Engineer: The target is a nuclear transport factor 2 family protein from Chloroflexota: MLHKFSTMETVRQFLAAFSEADKSLLDSLLTSHAYLRLRRDIGENVYRMRANVRNALLTERLRWGTGNLDIQDWTVEGSTVTVKFTVREPGRLFFSAQVYVLTLTVHQEKVGAVSLLCGEEQAFPLPSWPVSRPAVAAV

The starting nanobody is: DVQLQESGGGLVQAGGSLRLSCAASGSILGFFEVGWWRQAPGKEREFVARIFFLWFKNLADSVKGRFTISIDSAENTLALQMNRLKPEDTAVYYCFAKSEGSYWGQGTQVTVSS

The two are predicted to dock like this:
């Protein structure tokens, strides 16, 4: 119970800090030995240590311009949370939407492992909508 | 075991308003996702509105500008304010909450007469 609430709050703060490009808040939410796997198209970059991870995340955020994070779905397994989101400019939709799949592993209210995948929607199919049926386990 | 109980449904004329509430037996703030779905006669259950991580709100296109979703932490409830109701909004409205498990209320009937 408390562990899940702490994980949820950590993830919420991380998403807010990333979306707002808040350097100070990102630093406070990353462990000193944080690790990021950033995969775009056919390439992958690995960043190690808090400062390098934060800088890589902020550089990716700059690609959004005025776009805002729009959450599409999420899953949780223990202390690991995966969030699928698109980036949307106010007042319009992306036609070839850039889809992000962000995976955060939370350790004691800080993020120690980050995986960020970016690509076209067909490369990251949407998970089943819970809207038309109960949770995936209930069918 | 979490239980969800909807209230506030009823019969209203087109153009009217209703406010739905969902009470939770546990803390509503403990869920990663809370929201409302609805099911009209002969149709599949459809998404209406939700809140992710206590902050990120999402509404179906068909209700944007008319419906507002909120959490009342003092009352430990999830609310759906429904304005400018249309006959097409007639449905059973279900409260939904998710953490590791998913929980549904029993539903409350909303009927909008023309």

Analyst: Every structure and binding effect discussed here is computed, not measured.

Engineer: Numbering each chain sequentially, can you tell me whether the binder mutations p.Phe32Tyr and p.Glu33Ser together improve or worsen binding?

Analyst: They worsen predicted binding. In CDR1, Phe32 rests against target Met8, Trp74, Val76 and Val81, while Glu33 touches and hydrogen-bonds to that tryptophan. The variant has no reliable pose, and either the added hydroxyl or the lost carboxylate could be responsible.

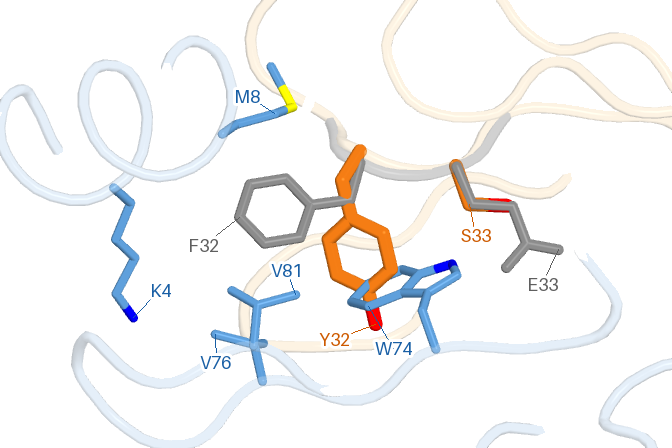
Mutations p.Phe32Tyr and p.Glu33Ser overlaid on the parent pose near target Met8, Trp74, Val76 and Val81, with old side chains gray, new ones orange and target residues blue. Dashes in these pictures mark polar contacts in a single prediction; the text goes by what most predictions agree on, which may be fewer bonds.

Engineer: Does p.Phe52Asn give stronger binding than the parent sequence?

Analyst: No, modelled binding weakens. Phe52 in CDR2 lies against target Ile71 and Trp74. The variant's placement is uncertain, but a small polar amide probably suits these greasy neighbours poorly.

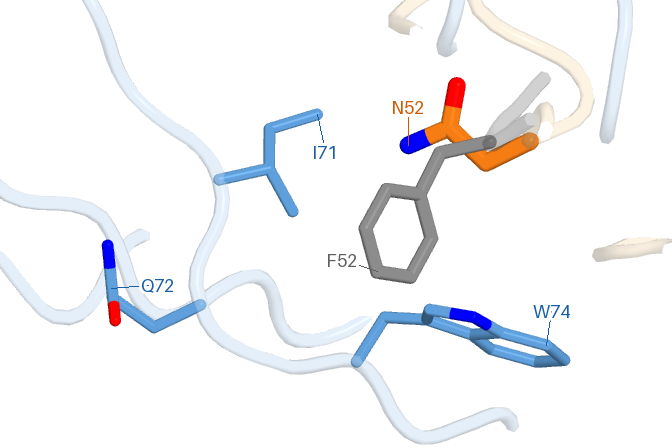
Mutation p.Phe52Asn overlaid on the parent pose beside target Ile71, Gln72 and Trp74.

Engineer: True or false: p.Leu54Gly strengthens binding.

Analyst: True, predicted binding improves, and this becomes the parent sequence. Leu54 in CDR2 touches target Met8, whereas glycine makes no lasting contact, so contacts don't explain the gain. Glycine's backbone freedom may help the loop settle.

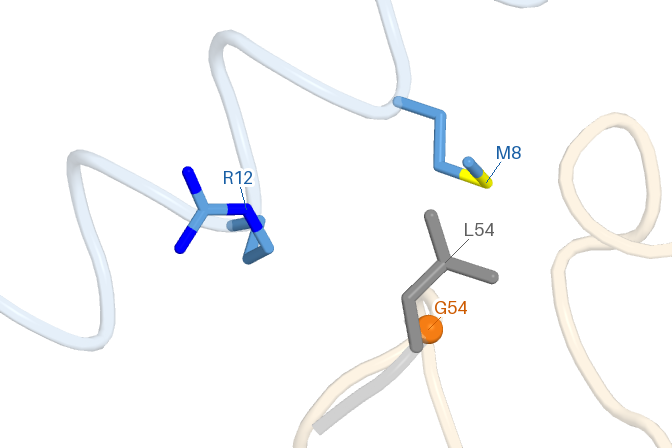
Mutation p.Leu54Gly near target Met8 and Arg12.

Engineer: Would you expect p.Ser99Asn to loosen the binder's hold?

Analyst: No, the computed hold is about the same, so the parent sequence stays. Ser99 in CDR3 only grazes target Trp74, and asparagine merely brushes target Lys4, Trp74 and Val76. The position looks peripheral.

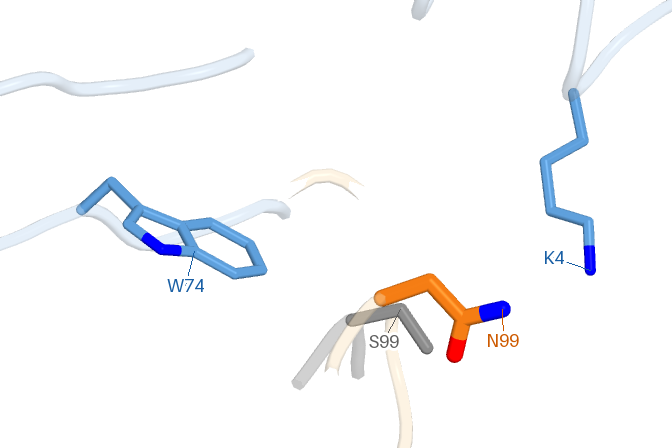
Mutation p.Ser99Asn beside target Lys4 and Trp74.

Engineer: Does p.Glu33Tyr improve or worsen binding?

Analyst: It greatly worsens predicted binding, leaving no dependable pose. Glutamate can accept a hydrogen bond from the ring NH of target Trp74, and a bulky phenol probably cannot reproduce that geometry.

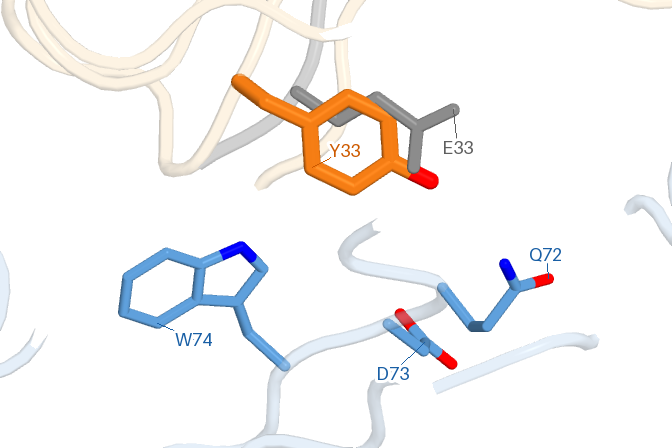
Mutation p.Glu33Tyr with target Gln72, Asp73 and Trp74.

Engineer: Does p.Lys98Trp bring about stronger binding?

Analyst: No, computed binding weakens sharply. Lys98 in CDR3 lies against target Trp74. The variant cannot be placed with confidence; perhaps a slender, flexible chain fits where a rigid double ring cannot.

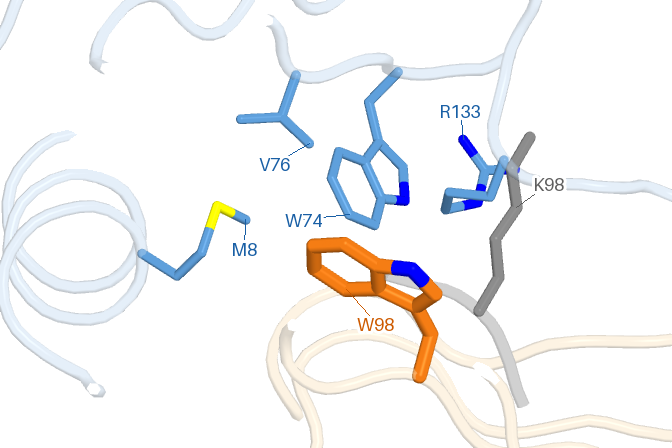
Mutation p.Lys98Trp among target Met8, Trp74, Val76 and Arg133.

Engineer: True or false: p.Phe56Leu strengthens binding.

Analyst: False; binding is predicted to weaken. Phe56 in CDR2 covers target Leu15, Leu69 and Ile71. Leucine remains hydrophobic but may be too small to span that patch, though there is no trustworthy pose to confirm it.

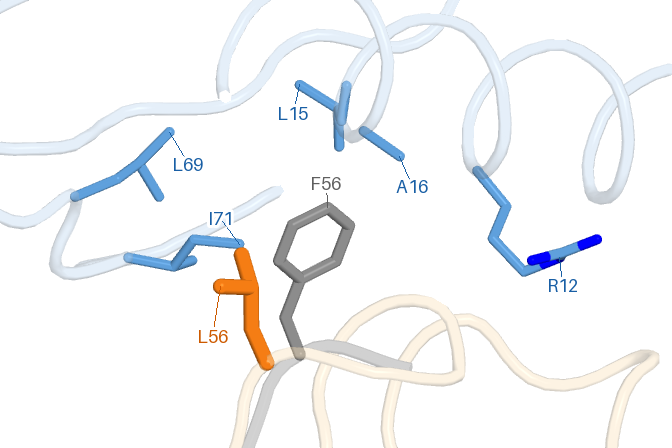
Mutation p.Phe56Leu near target Leu15, Leu69 and Ile71.

Engineer: Would you expect p.Phe96His to loosen the hold?

Analyst: No, the modelled hold is essentially unchanged, and the mutation is not kept. At the base of CDR3, neither side chain consistently touches the target here, which may explain the tolerance.

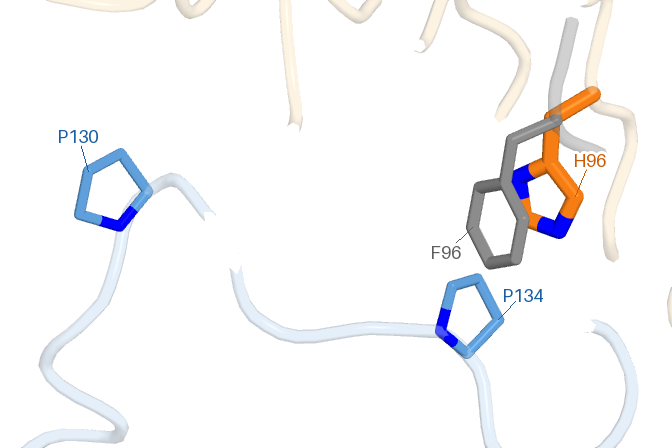
Mutation p.Phe96His with target Pro130 and Pro134.

Engineer: Can you tell me whether p.Phe53Gly helps or hurts binding?

Analyst: It hurts badly in the prediction. Phe53 in CDR2 nestles between the target's helix, at Met8, Val11, Arg12 and Leu15, and its strands, at Ile71, Trp74, Val81 and Val83. Glycine presumably leaves this largely hydrophobic pocket empty, and no convincing pose emerges.

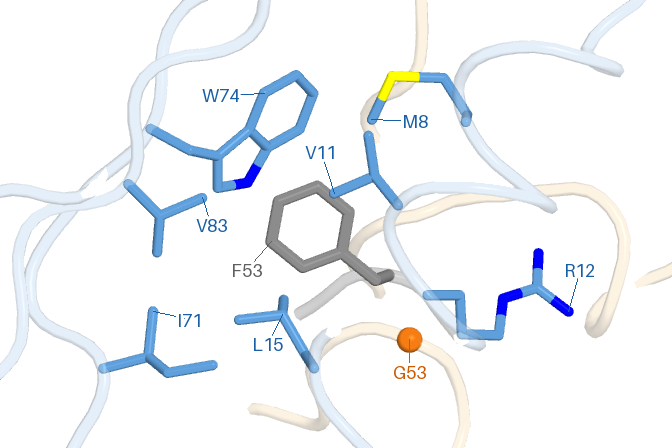
Mutation p.Phe53Gly among target Val11, Leu15, Ile71, Trp74 and Val83.

Engineer: Do p.Glu33Met and p.Glu100Gln together give stronger binding?

Analyst: No, expected binding is far weaker, with no reliable pose. In the parent sequence, Glu33 hydrogen-bonds to target Trp74, and Glu100 in CDR3 forms a salt bridge with target Lys4. Methionine accepts hydrogen bonds poorly and glutamine has no charge, so both interactions may suffer, but their effects cannot be separated.

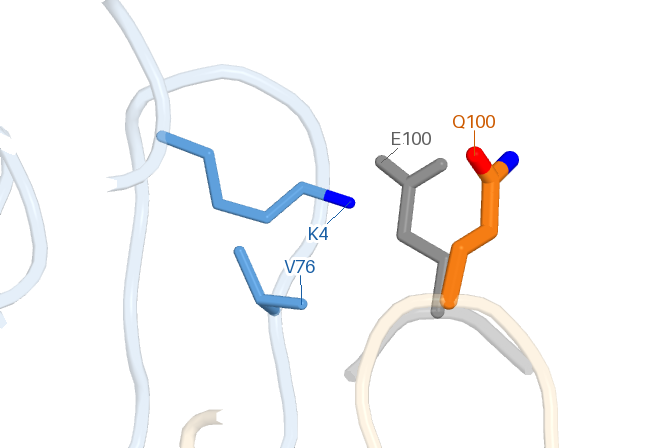
Mutation p.Glu100Gln overlaid on the parent pose near target Lys4 and Val76.

Engineer: True or false: p.Phe52Leu strengthens binding.

Analyst: True, modelled binding improves, and the mutation joins the parent sequence. Leucine keeps the contacts with target Ile71 and Trp74. Binder Arg50 and Glu100 gain hydrogen bonds to the target backbone at Gln72 and Gly78, respectively, while binder Phe56 trades target Leu15 for Asp70. Given the asparagine result, position 52 seems to need hydrophobicity but not a ring.

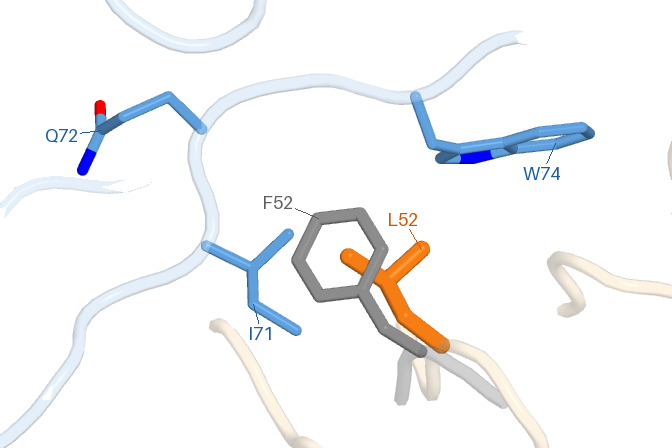
Mutation p.Phe52Leu beside target Ile71, Gln72 and Trp74.

Engineer: Would you expect p.Phe56Trp with p.Lys98Tyr to loosen the hold?

Analyst: Yes, the predicted hold loosens greatly. Trp56 keeps target Asp70 and Ile71 and adds Leu69, while Tyr98 still meets target Trp74. Elsewhere, binder Phe32 loses target Val81, and binder Glu100 touches target Lys4 but loses its bond to Gly78. The larger rings may shift the fit. The earlier tryptophan result makes position 98 a suspect, but neither mutation is isolated.

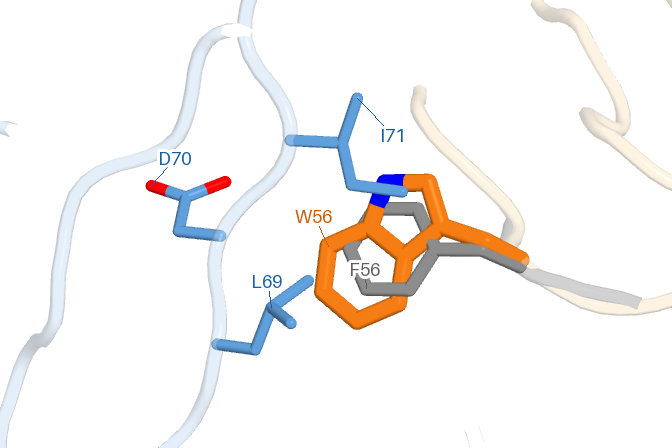
Mutation p.Phe56Trp with target Leu69, Asp70 and Ile71.

Engineer: Do p.Trp55Leu and p.Ser99Asn together improve or worsen binding?

Analyst: They improve computed binding, and both enter the parent sequence. In CDR2, Trp55 touches target Arg12, whereas leucine also reaches Ala16. Binder Phe56 returns from target Asp70 to Leu15, and binder Leu52 loses target Trp74. Asn99, like serine, only skims target Trp74 and Val76. Its earlier neutrality points toward Leu55 fitting the helix better, although that trial has a different parent sequence.

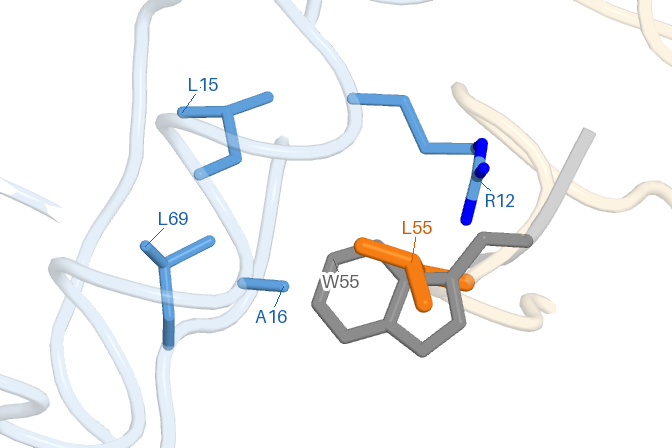
Mutation p.Trp55Leu near target Arg12, Leu15, Ala16 and Leu69.

Engineer: Does p.Phe53Tyr bring about stronger binding?

Analyst: No, predicted binding falls steeply, and the pose becomes uncertain. Phe53 is surrounded by target Val11, Leu15, Ile71, Trp74, Val81 and Val83. Tyrosine adds only a hydroxyl, but this pocket probably offers it neither room nor a hydrogen-bond partner.

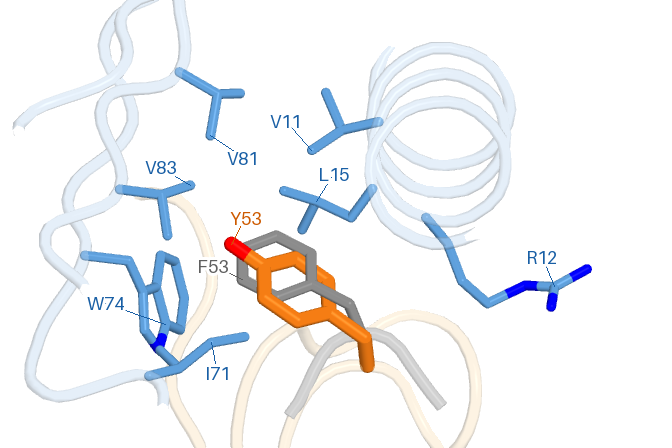
Mutation p.Phe53Tyr among target Val11, Leu15, Ile71, Trp74, Val81 and Val83.

Engineer: True or false: p.Phe32Tyr with p.Arg50Ser strengthens binding.

Analyst: False; modelled binding gets much weaker. Tyr32 retains target Met8, Trp74, Val76 and Val81. In CDR2, Ser50 hydrogen-bonds to target Arg133, replacing arginine's bond to the target's Gln72 backbone. In the binder framework, Phe47 gains target Arg133 and Trp104 loses target Pro134. Either the lost backbone bond or a hydroxyl in greasy surroundings could be costly.

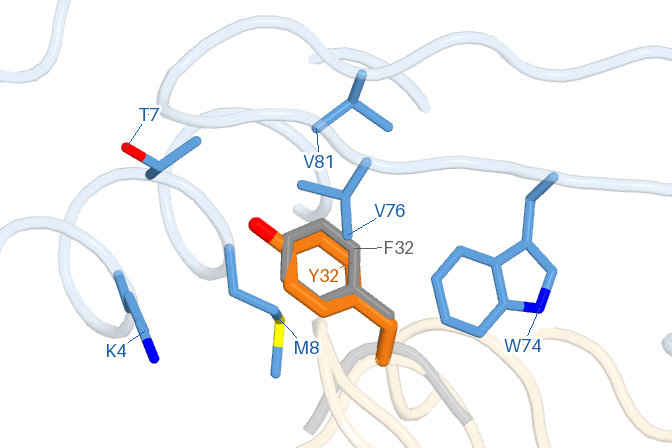
Mutation p.Phe32Tyr near target Met8, Trp74, Val76 and Val81.

Engineer: Which design comes out best overall?

Analyst: The one carrying p.Phe52Leu, p.Leu54Gly, p.Trp55Leu and p.Ser99Asn: DVQLQESGGGLVQAGGSLRLSCAASGSILGFFEVGWWRQAPGKEREFVARILFGLFKNLADSVKGRFTISIDSAENTLALQMNRLKPEDTAVYYCFAKNEGSYWGQGTQVTVSS

It is predicted to bind far better than the start, with moderate confidence in its interface.

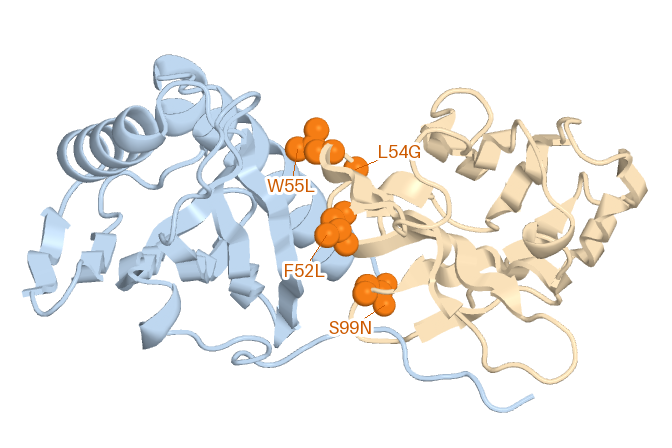
The final complex, with the target pale blue, the binder pale orange and side chains that differ from the start as orange spheres.

Engineer: What does this target want from a binder?

Analyst: The predictions favor closely fitted hydrophobic side chains between the target's helix and strands. Binder Phe53 is central, with Phe32 and Phe56 covering neighbouring patches. Around target Trp74, they favor a hydrogen-bonding glutamate at binder position 33 and a slender lysine at 98.

In CDR2, they favor leucine at 52, glycine at 54 and probably leucine at 55, so more bulk is not automatically better. Binder Arg50 bonds to the target's Gln72 backbone and binder Glu100 pairs with target Lys4, though neither contribution is isolated. Binder positions 96 and 99 tolerate the substitutions tried.

The predictions argue against removing or hydroxylating the ring at binder position 53, putting a small polar residue at 52, shrinking 56, or placing large aromatics at 33 or 98. Tyrosine at 32 also deserves caution, although it appears only in paired mutations.